Client: A lone tryptophan sits on a helix in the binding site of my target, an antitoxin. I want to understand how a nanobody fits there.

The target sequence is: MKTVPLSEAKDKLSSLVDEADKTHEIIQITRHGHPSAVLMSADDLESLQETIHWLSQPSIREDLEQAKRDIAENNTVSGEDLRREFGLPPR

The starting nanobody is: EVQLVESGGGLVQTGGSLRLSCTASGSISIFNGMGWYRQVPGTQYELVAGIYFGVFTNYEDSVKGRFTISRDNAKNTLYLQMNSLKPEDTGMYYCAGLRLSTRKFSWGQGTQVTVSS

Here is the predicted structure of the unmutated complex.
Amino acid sequence: MKTVPLSEAKDKLSSLVDEADKTHEIIQITRHGHPSAVLMSADDLESLQETIHWLSQPSIREDLEQAKRDIAENNTVSGEDLRREFGLPPR
Amino acid sequence: EVQLVESGGGLVQTGGSLRLSCTASGSISIFNGMGWYRQVPGTQYELVAGIYFGVFTNYEDSVKGRFTISRDNAKNTLYLQMNSLKPEDTGMYYCAGLRLSTRKFSWGQGTQVTVSS
Repeated sequence: MKTVPLSEAKDKLSSLVDEADKTHEIIQITRHGHPSAVLMSADDLESLQETIHWLSQPSIREDLEQAKRDIAENNTVSGEDLRREFGLPPR
Repeated sequence: EVQLVESGGGLVQTGGSLRLSCTASGSISIFNGMGWYRQVPGTQYELVAGIYFGVFTNYEDSVKGRFTISRDNAKNTLYLQMNSLKPEDTGMYYCAGLRLSTRKFSWGQGTQVTVSS
């Protein structure tokens, strides 16, 4: 995240918009030394909103229960395999 | 496919602190968002804390100011620092990561947190 004061943002708005669009940089704008606004590309805002949407869905319970069943049924990607990869003792 | 393993749960007294860890078998930078969910037995799963694009965070109202979510990309680990714990924070805590391009979640097996009065 890049931080600029409001006066700099006013002077460089076009270049900051280009930077946000091309690099996916999130630009924080301060007023009197305090965070006041954020500049980000419209596409990145849409992606953020979609990400929050999916993480907040009531159907997450069904996805979690399915993942728990998949782990129990597939020993090649089980917690035992993961524990070996991270050096944890077997269960 | 990236596997997630939670740790750091346990029994703690009211007012205590715990730090949960969620360690990944691969890079966590593939996730557009990650979060901690909890379930009290007999209730729905709830998103306790989320972190998005590595920088934006949100919290469930009852934990705001007490819990802090963070990521360490170098260690491929997501954290939940839990302070000022209350009995109502008792539950099974799950780590999750979302890849937006596939709409696919990665889930851990959970870690139990029990807060005694």

Consultant: That is the target's Trp54, numbering each chain sequentially rather than by an antibody scheme. All structures and effects here are computed predictions about the interface, not measurements. Each mutant is compared with its parent, the best design so far.

Client: Is the nanobody a worse binder after Y52I+F56Y+L100I?

Consultant: Yes, it is predicted to bind worse. In the parent's CDR2 loop, Tyr52 rests on the target's Leu48, Thr51, Ile52 and Leu55, and Phe56 on its Ile26, Met40 and Leu48. Leu100, in CDR3, meets the target's Ser47 and Glu50. The mutant has no reliable pose, so blame cannot be divided.

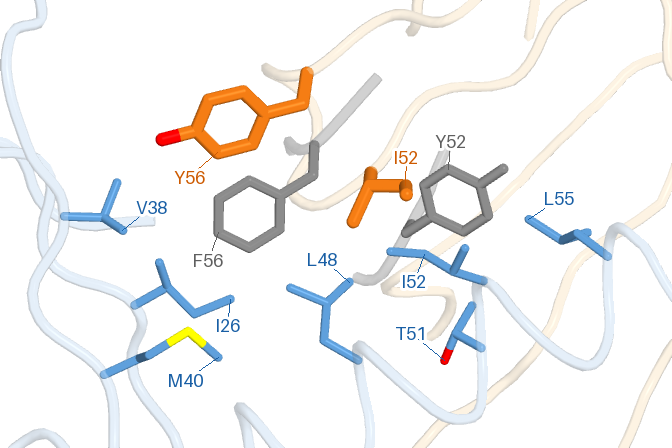
Y52I and F56Y near the target's Ile26, Leu48 and Leu55, with old side chains gray, new ones orange and target residues blue. These views use one predicted model apiece and draw its polar contacts as dashes; some don't hold up in repeat predictions, and the text doesn't count them.

Client: Tell me plainly whether Y52D helps or harms.

Consultant: It harms predicted binding. The new contacts are uncertain, but replacing a broad ring with a short, charged aspartate probably leaves that largely hydrophobic patch poorly covered.

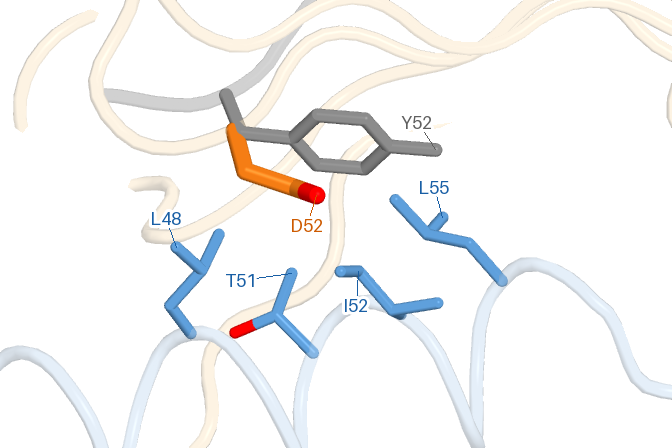
Y52D beside the target's Leu48, Thr51, Ile52 and Leu55.

Client: True or false: Y52L+F56L+L98I binds less tightly than the parent.

Consultant: True, as modelled. Both CDR2 rings become leucines, and CDR3's Leu98, which lies against the target's Thr51, Trp54 and Leu55, changes its branching. No dependable pose emerges. All three replacements are hydrophobic, so greasiness alone seems insufficient.

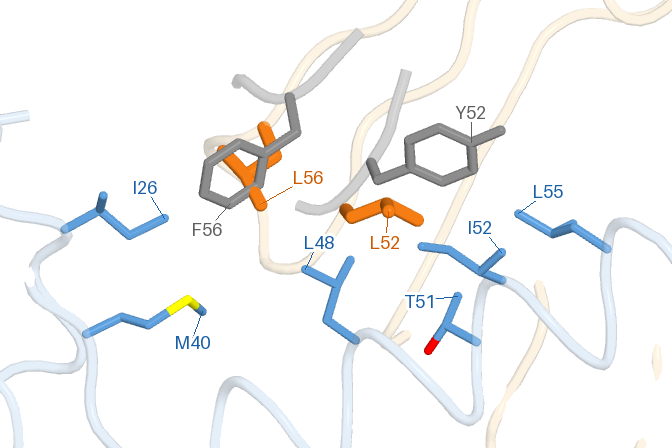
Y52L and F56L with the target's Ile26, Met40, Leu48 and Leu55.

Client: Classify binding after N32R+F56H+R103E as increased, decreased or unchanged.

Consultant: Decreased, by prediction. In the parent, CDR1's Asn32 touches the target's Thr51, and CDR3's Arg103 leans on its Trp54. The mutant's placement is unclear. Histidine may be too polar for Phe56's patch, and Glu103 might repel the target's Glu50, but neither is tested alone.

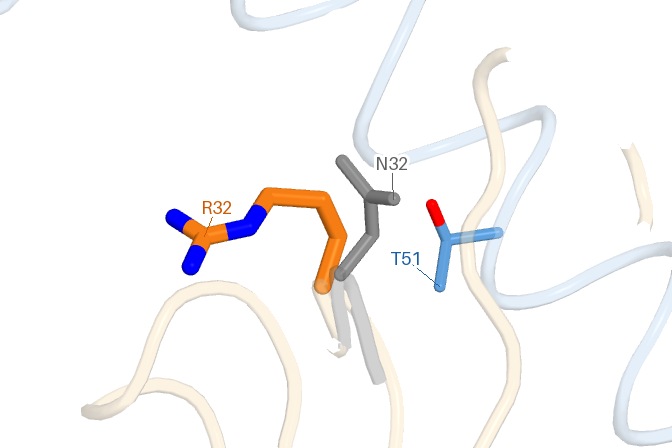
N32R next to the target's Thr51.

Client: Is N58S+R103K+K104T likely to make it stickier?

Consultant: Yes, it is predicted to be stickier, and becomes the parent. Where Arg103 lies on the target's Trp54, Lys103 forms a salt bridge with its Glu50. Binder positions 58 and 104 make no lasting contact before or after. The charge pairing is a plausible cause, though the three mutations are never separated.

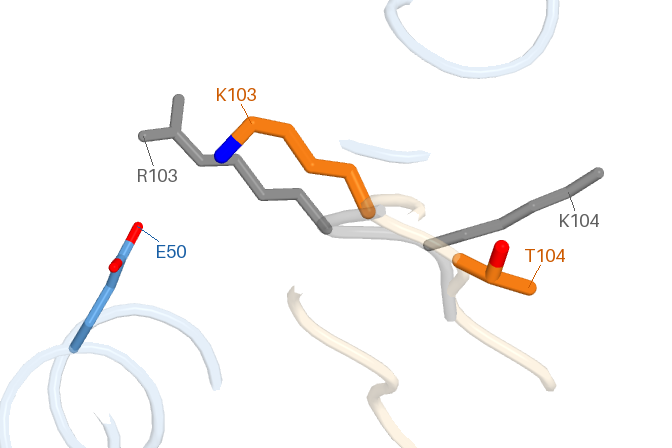
R103K and K104T with the target's Glu50.

Client: Does L100F bind more tightly than this parent?

Consultant: No, much less tightly in the prediction. Leu100 fits against the target's Ser47 and Glu50, whereas the phenylalanine mutant cannot be placed with confidence. A rigid ring may be too bulky for that polar stretch of helix.

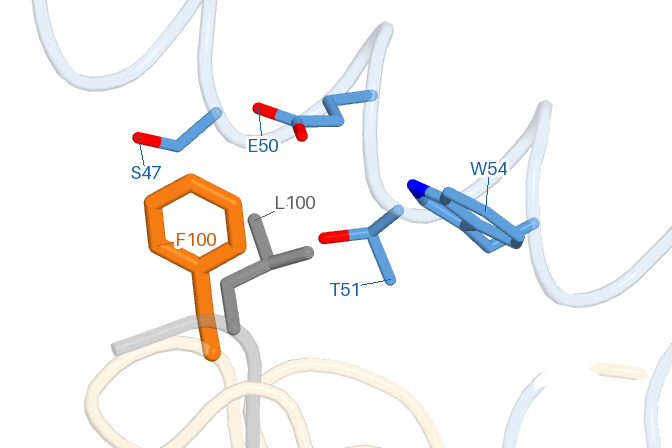
L100F near the target's Ser47, Glu50, Thr51 and Trp54.

Client: Is it a worse binder after Y52W?

Consultant: Yes, far worse, as computed. Tyrosine's fit over the target's Leu48, Thr51, Ile52 and Leu55 gives way to an uncertain pose. Since both aspartate and tryptophan do worse, I infer that this spot needs a particular shape, and extra surface is no substitute.

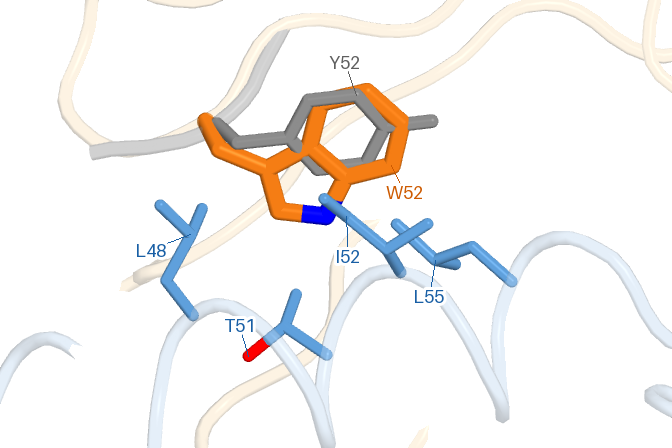
Y52W against the target's Leu48, Thr51, Ile52 and Leu55.

Client: Does G33P+L100A+T102K help or harm?

Consultant: It harms predicted binding badly, leaving no trustworthy pose. The parent's Gly33, in CDR1, only grazes the target's Thr51 and Leu55, and CDR3's Thr102 has no consistent contact. Proline could distort the loop, while alanine removes most of Leu100's packing surface. Either might contribute.

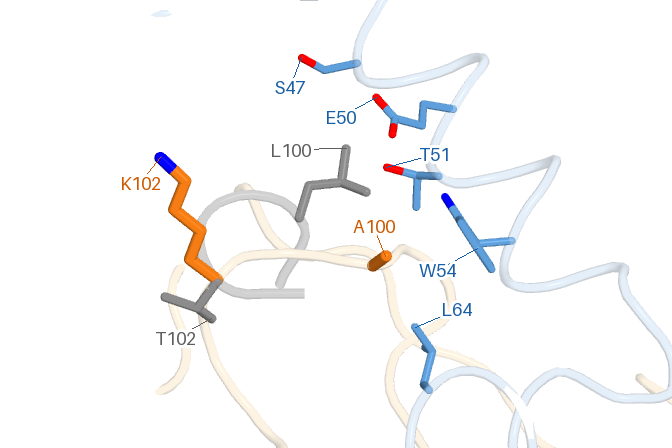
L100A and T102K with the target's Ser47, Glu50 and Trp54.

Client: True or false: G33E+F53W+F105R binds less tightly.

Consultant: True, with a large predicted loss. The parent's Phe53, in CDR2, sits among the target's Ile26, Asp44, Ser47 and Leu48, and CDR3's Phe105 rests on its Ile60. The mutant's contacts are unresolved, but it enlarges one ring and brings two charges toward hydrophobic surface, any of which could hurt.

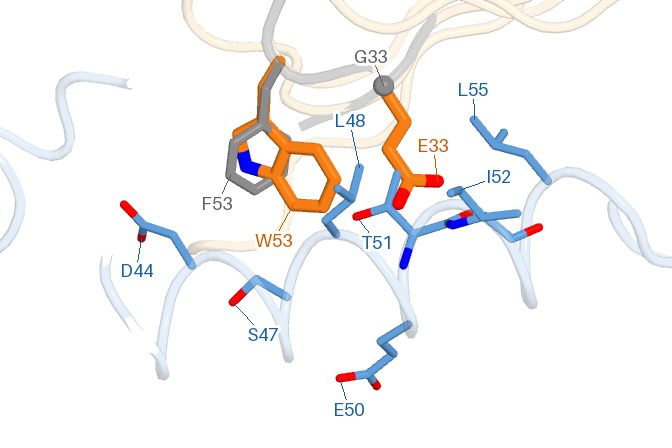
F53W and G33E near the target's Asp44, Leu48, Thr51 and Leu55.

Client: How would you classify binding after G33L+V55A+L100F?

Consultant: Sharply decreased, in the model, with no settled pose. Leucine adds bulk near the target's Thr51 and Leu55, and alanine trims CDR2's Val55, which touches the target's Met1. L100F is already very damaging alone, so we learn little about its companions.

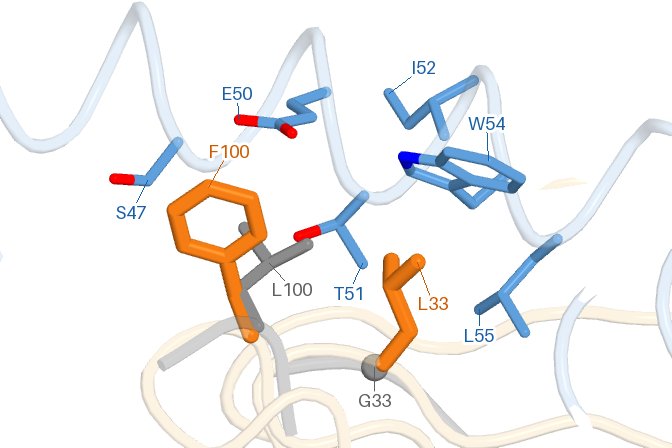
L100F and G33L beside the target's Ser47, Glu50, Thr51 and Leu55.

Client: Is Y52F+F53Y+T102Y likely to be stickier?

Consultant: No, it is expected to be less sticky. Phe52 keeps tyrosine's contacts, and Tyr102, like the threonine, finds no regular partner. Tyr53 retains the target's Ser47 and Leu48 but loses its Ile26 and Asp44. The added hydroxyl may fit poorly there, although the other mutations could share responsibility.

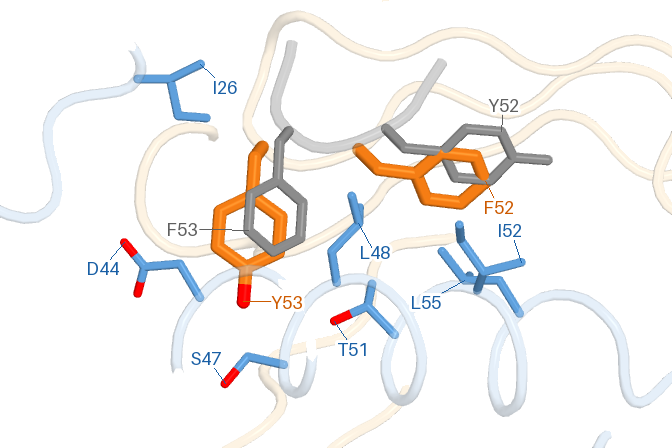
F53Y and Y52F with the target's Ile26, Asp44, Ser47 and Leu48.

Client: Does F56I bind more tightly than the parent?

Consultant: No, predicted binding is weaker. Phe56 covers the target's Ile26 and Leu48, while the isoleucine mutant has no convincing pose. A flat ring probably spans those side chains better than a shorter, branched one does.

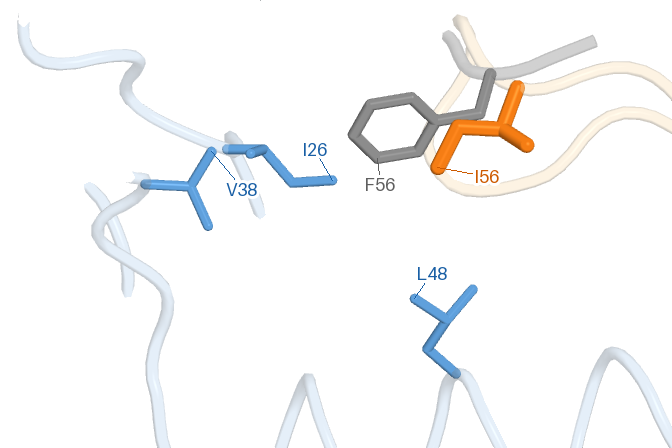
F56I near the target's Ile26, Val38 and Leu48.

Client: Is it a worse binder after F53L?

Consultant: No, it is predicted to bind better, and this mutation is carried forward. Leu53 keeps the target's Ile26, Asp44 and Leu48, giving up Ser47. Elsewhere, the binder's Gln44 gains contact with the target's Arg61. The smaller side chain may let the loop settle more comfortably, though the contacts alone do not establish why.

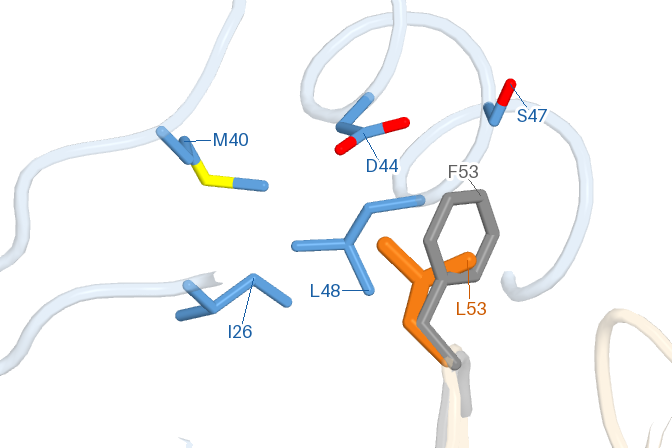
F53L among the target's Ile26, Met40, Asp44, Ser47 and Leu48.

Client: Plainly, does L98F help or harm?

Consultant: It helps predicted binding, and joins the parent. Phe98 meets the same target residues as leucine, Thr51, Trp54 and Leu55, and its ring presumably fills the space beside the tryptophan more fully. The binder's Phe105 now also touches the target's Asp63, and framework Trp107 hydrogen-bonds to it, while the Gln44 contact disappears.

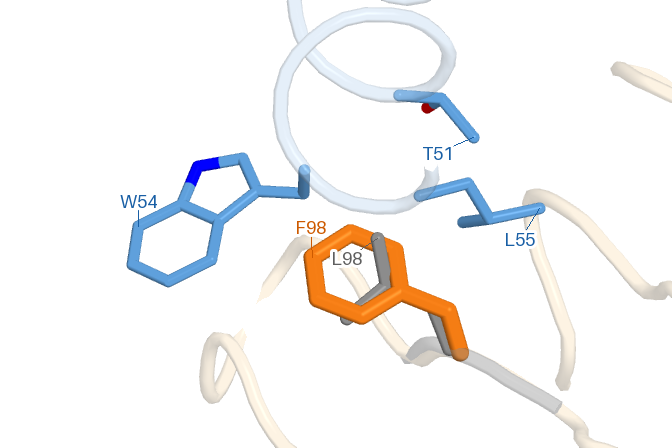
L98F against the target's Thr51, Trp54 and Leu55.

Client: True or false: N32Q+V55S+L100N binds less tightly.

Consultant: True, far less tightly by prediction. Gln32 merely brushes the target's Ser47 and Thr51, and Ser55 loosens valine's hold on its Met1 and Ile26. Asn100 trades packing on the target's Ser47 and Glu50 for a hydrogen bond to Ser47. Framework Tyr94 loses the target's Lys68, while Lys103's salt bridge, absent in this parent, returns. Apparently these polar gains cannot repay the lost packing.

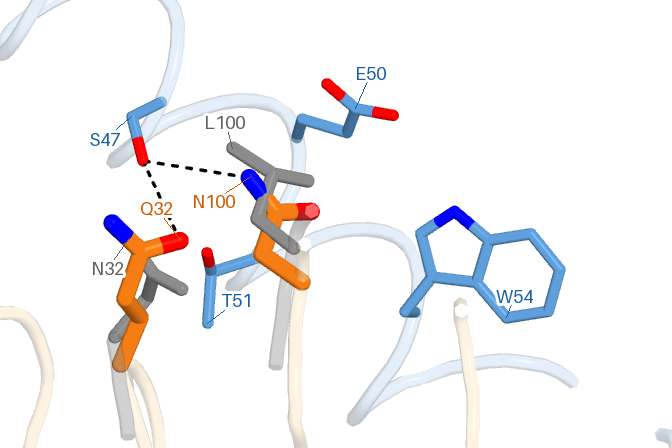
L100N and N32Q near the target's Ser47, Glu50 and Thr51.

Client: Is binding increased, decreased or unchanged after G33F+F56T+F98L?

Consultant: Greatly decreased, as predicted, and the pose is indeterminate. Threonine replaces a ring that now spans the target's Ile26, Val38, Met40 and Leu48, and F98L undoes the gain beside its Trp54. Phe33 may also crowd the helix, but their shares are unknown.

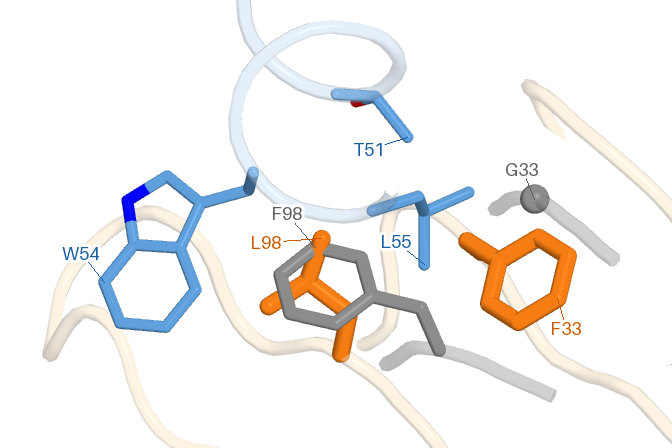
F98L and G33F with the target's Thr51, Trp54 and Leu55.

Client: Which design comes out best overall?

Consultant: The one carrying F53L+N58S+L98F+R103K+K104T. Its predicted binding is far better than the starting nanobody's, with moderate confidence in the interface.

Its sequence is: EVQLVESGGGLVQTGGSLRLSCTASGSISIFNGMGWYRQVPGTQYELVAGIYLGVFTSYEDSVKGRFTISRDNAKNTLYLQMNSLKPEDTGMYYCAGFRLSTKTFSWGQGTQVTVSS

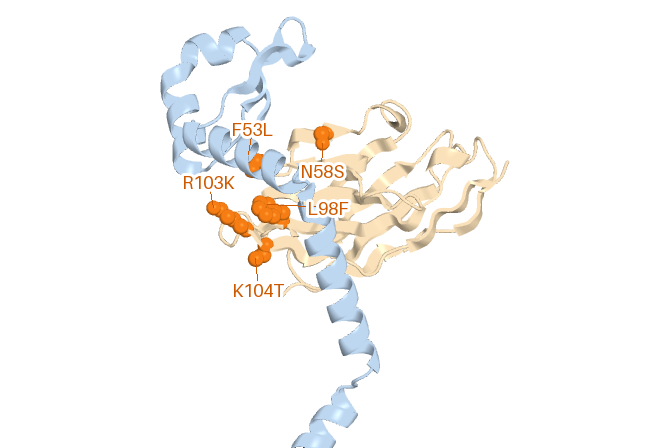
The final complex, with the target pale blue, the binder pale orange and side chains that differ from the start as orange spheres.

Client: So what does this target want from a binder?

Consultant: The predictions favor closely fitted hydrophobic side chains, sized for each position. In the binder, keep Tyr52 over the target's helix from Leu48 to Leu55, Phe56 across its Ile26 and Leu48, and leucine at 100. Leucine beats phenylalanine at 53, yet phenylalanine beats leucine at 98, beside the target's Trp54. Lysine suits 103, though its salt bridge comes and goes, and in the final model it lies on Trp54.

The binder's Phe105 and Trp107 cover the target's Ile60, while framework Tyr37 hydrogen-bonds to the backbone of its Leu55, and Tyr45 to its Glu65 and Lys68. None of these four is varied alone.

The predictions argue against aspartate or tryptophan at binder position 52, isoleucine at 56, phenylalanine at 100, and exchanging snug packing for polar contacts. Gly33 is also safest left alone, although its replacements only appear alongside other mutations.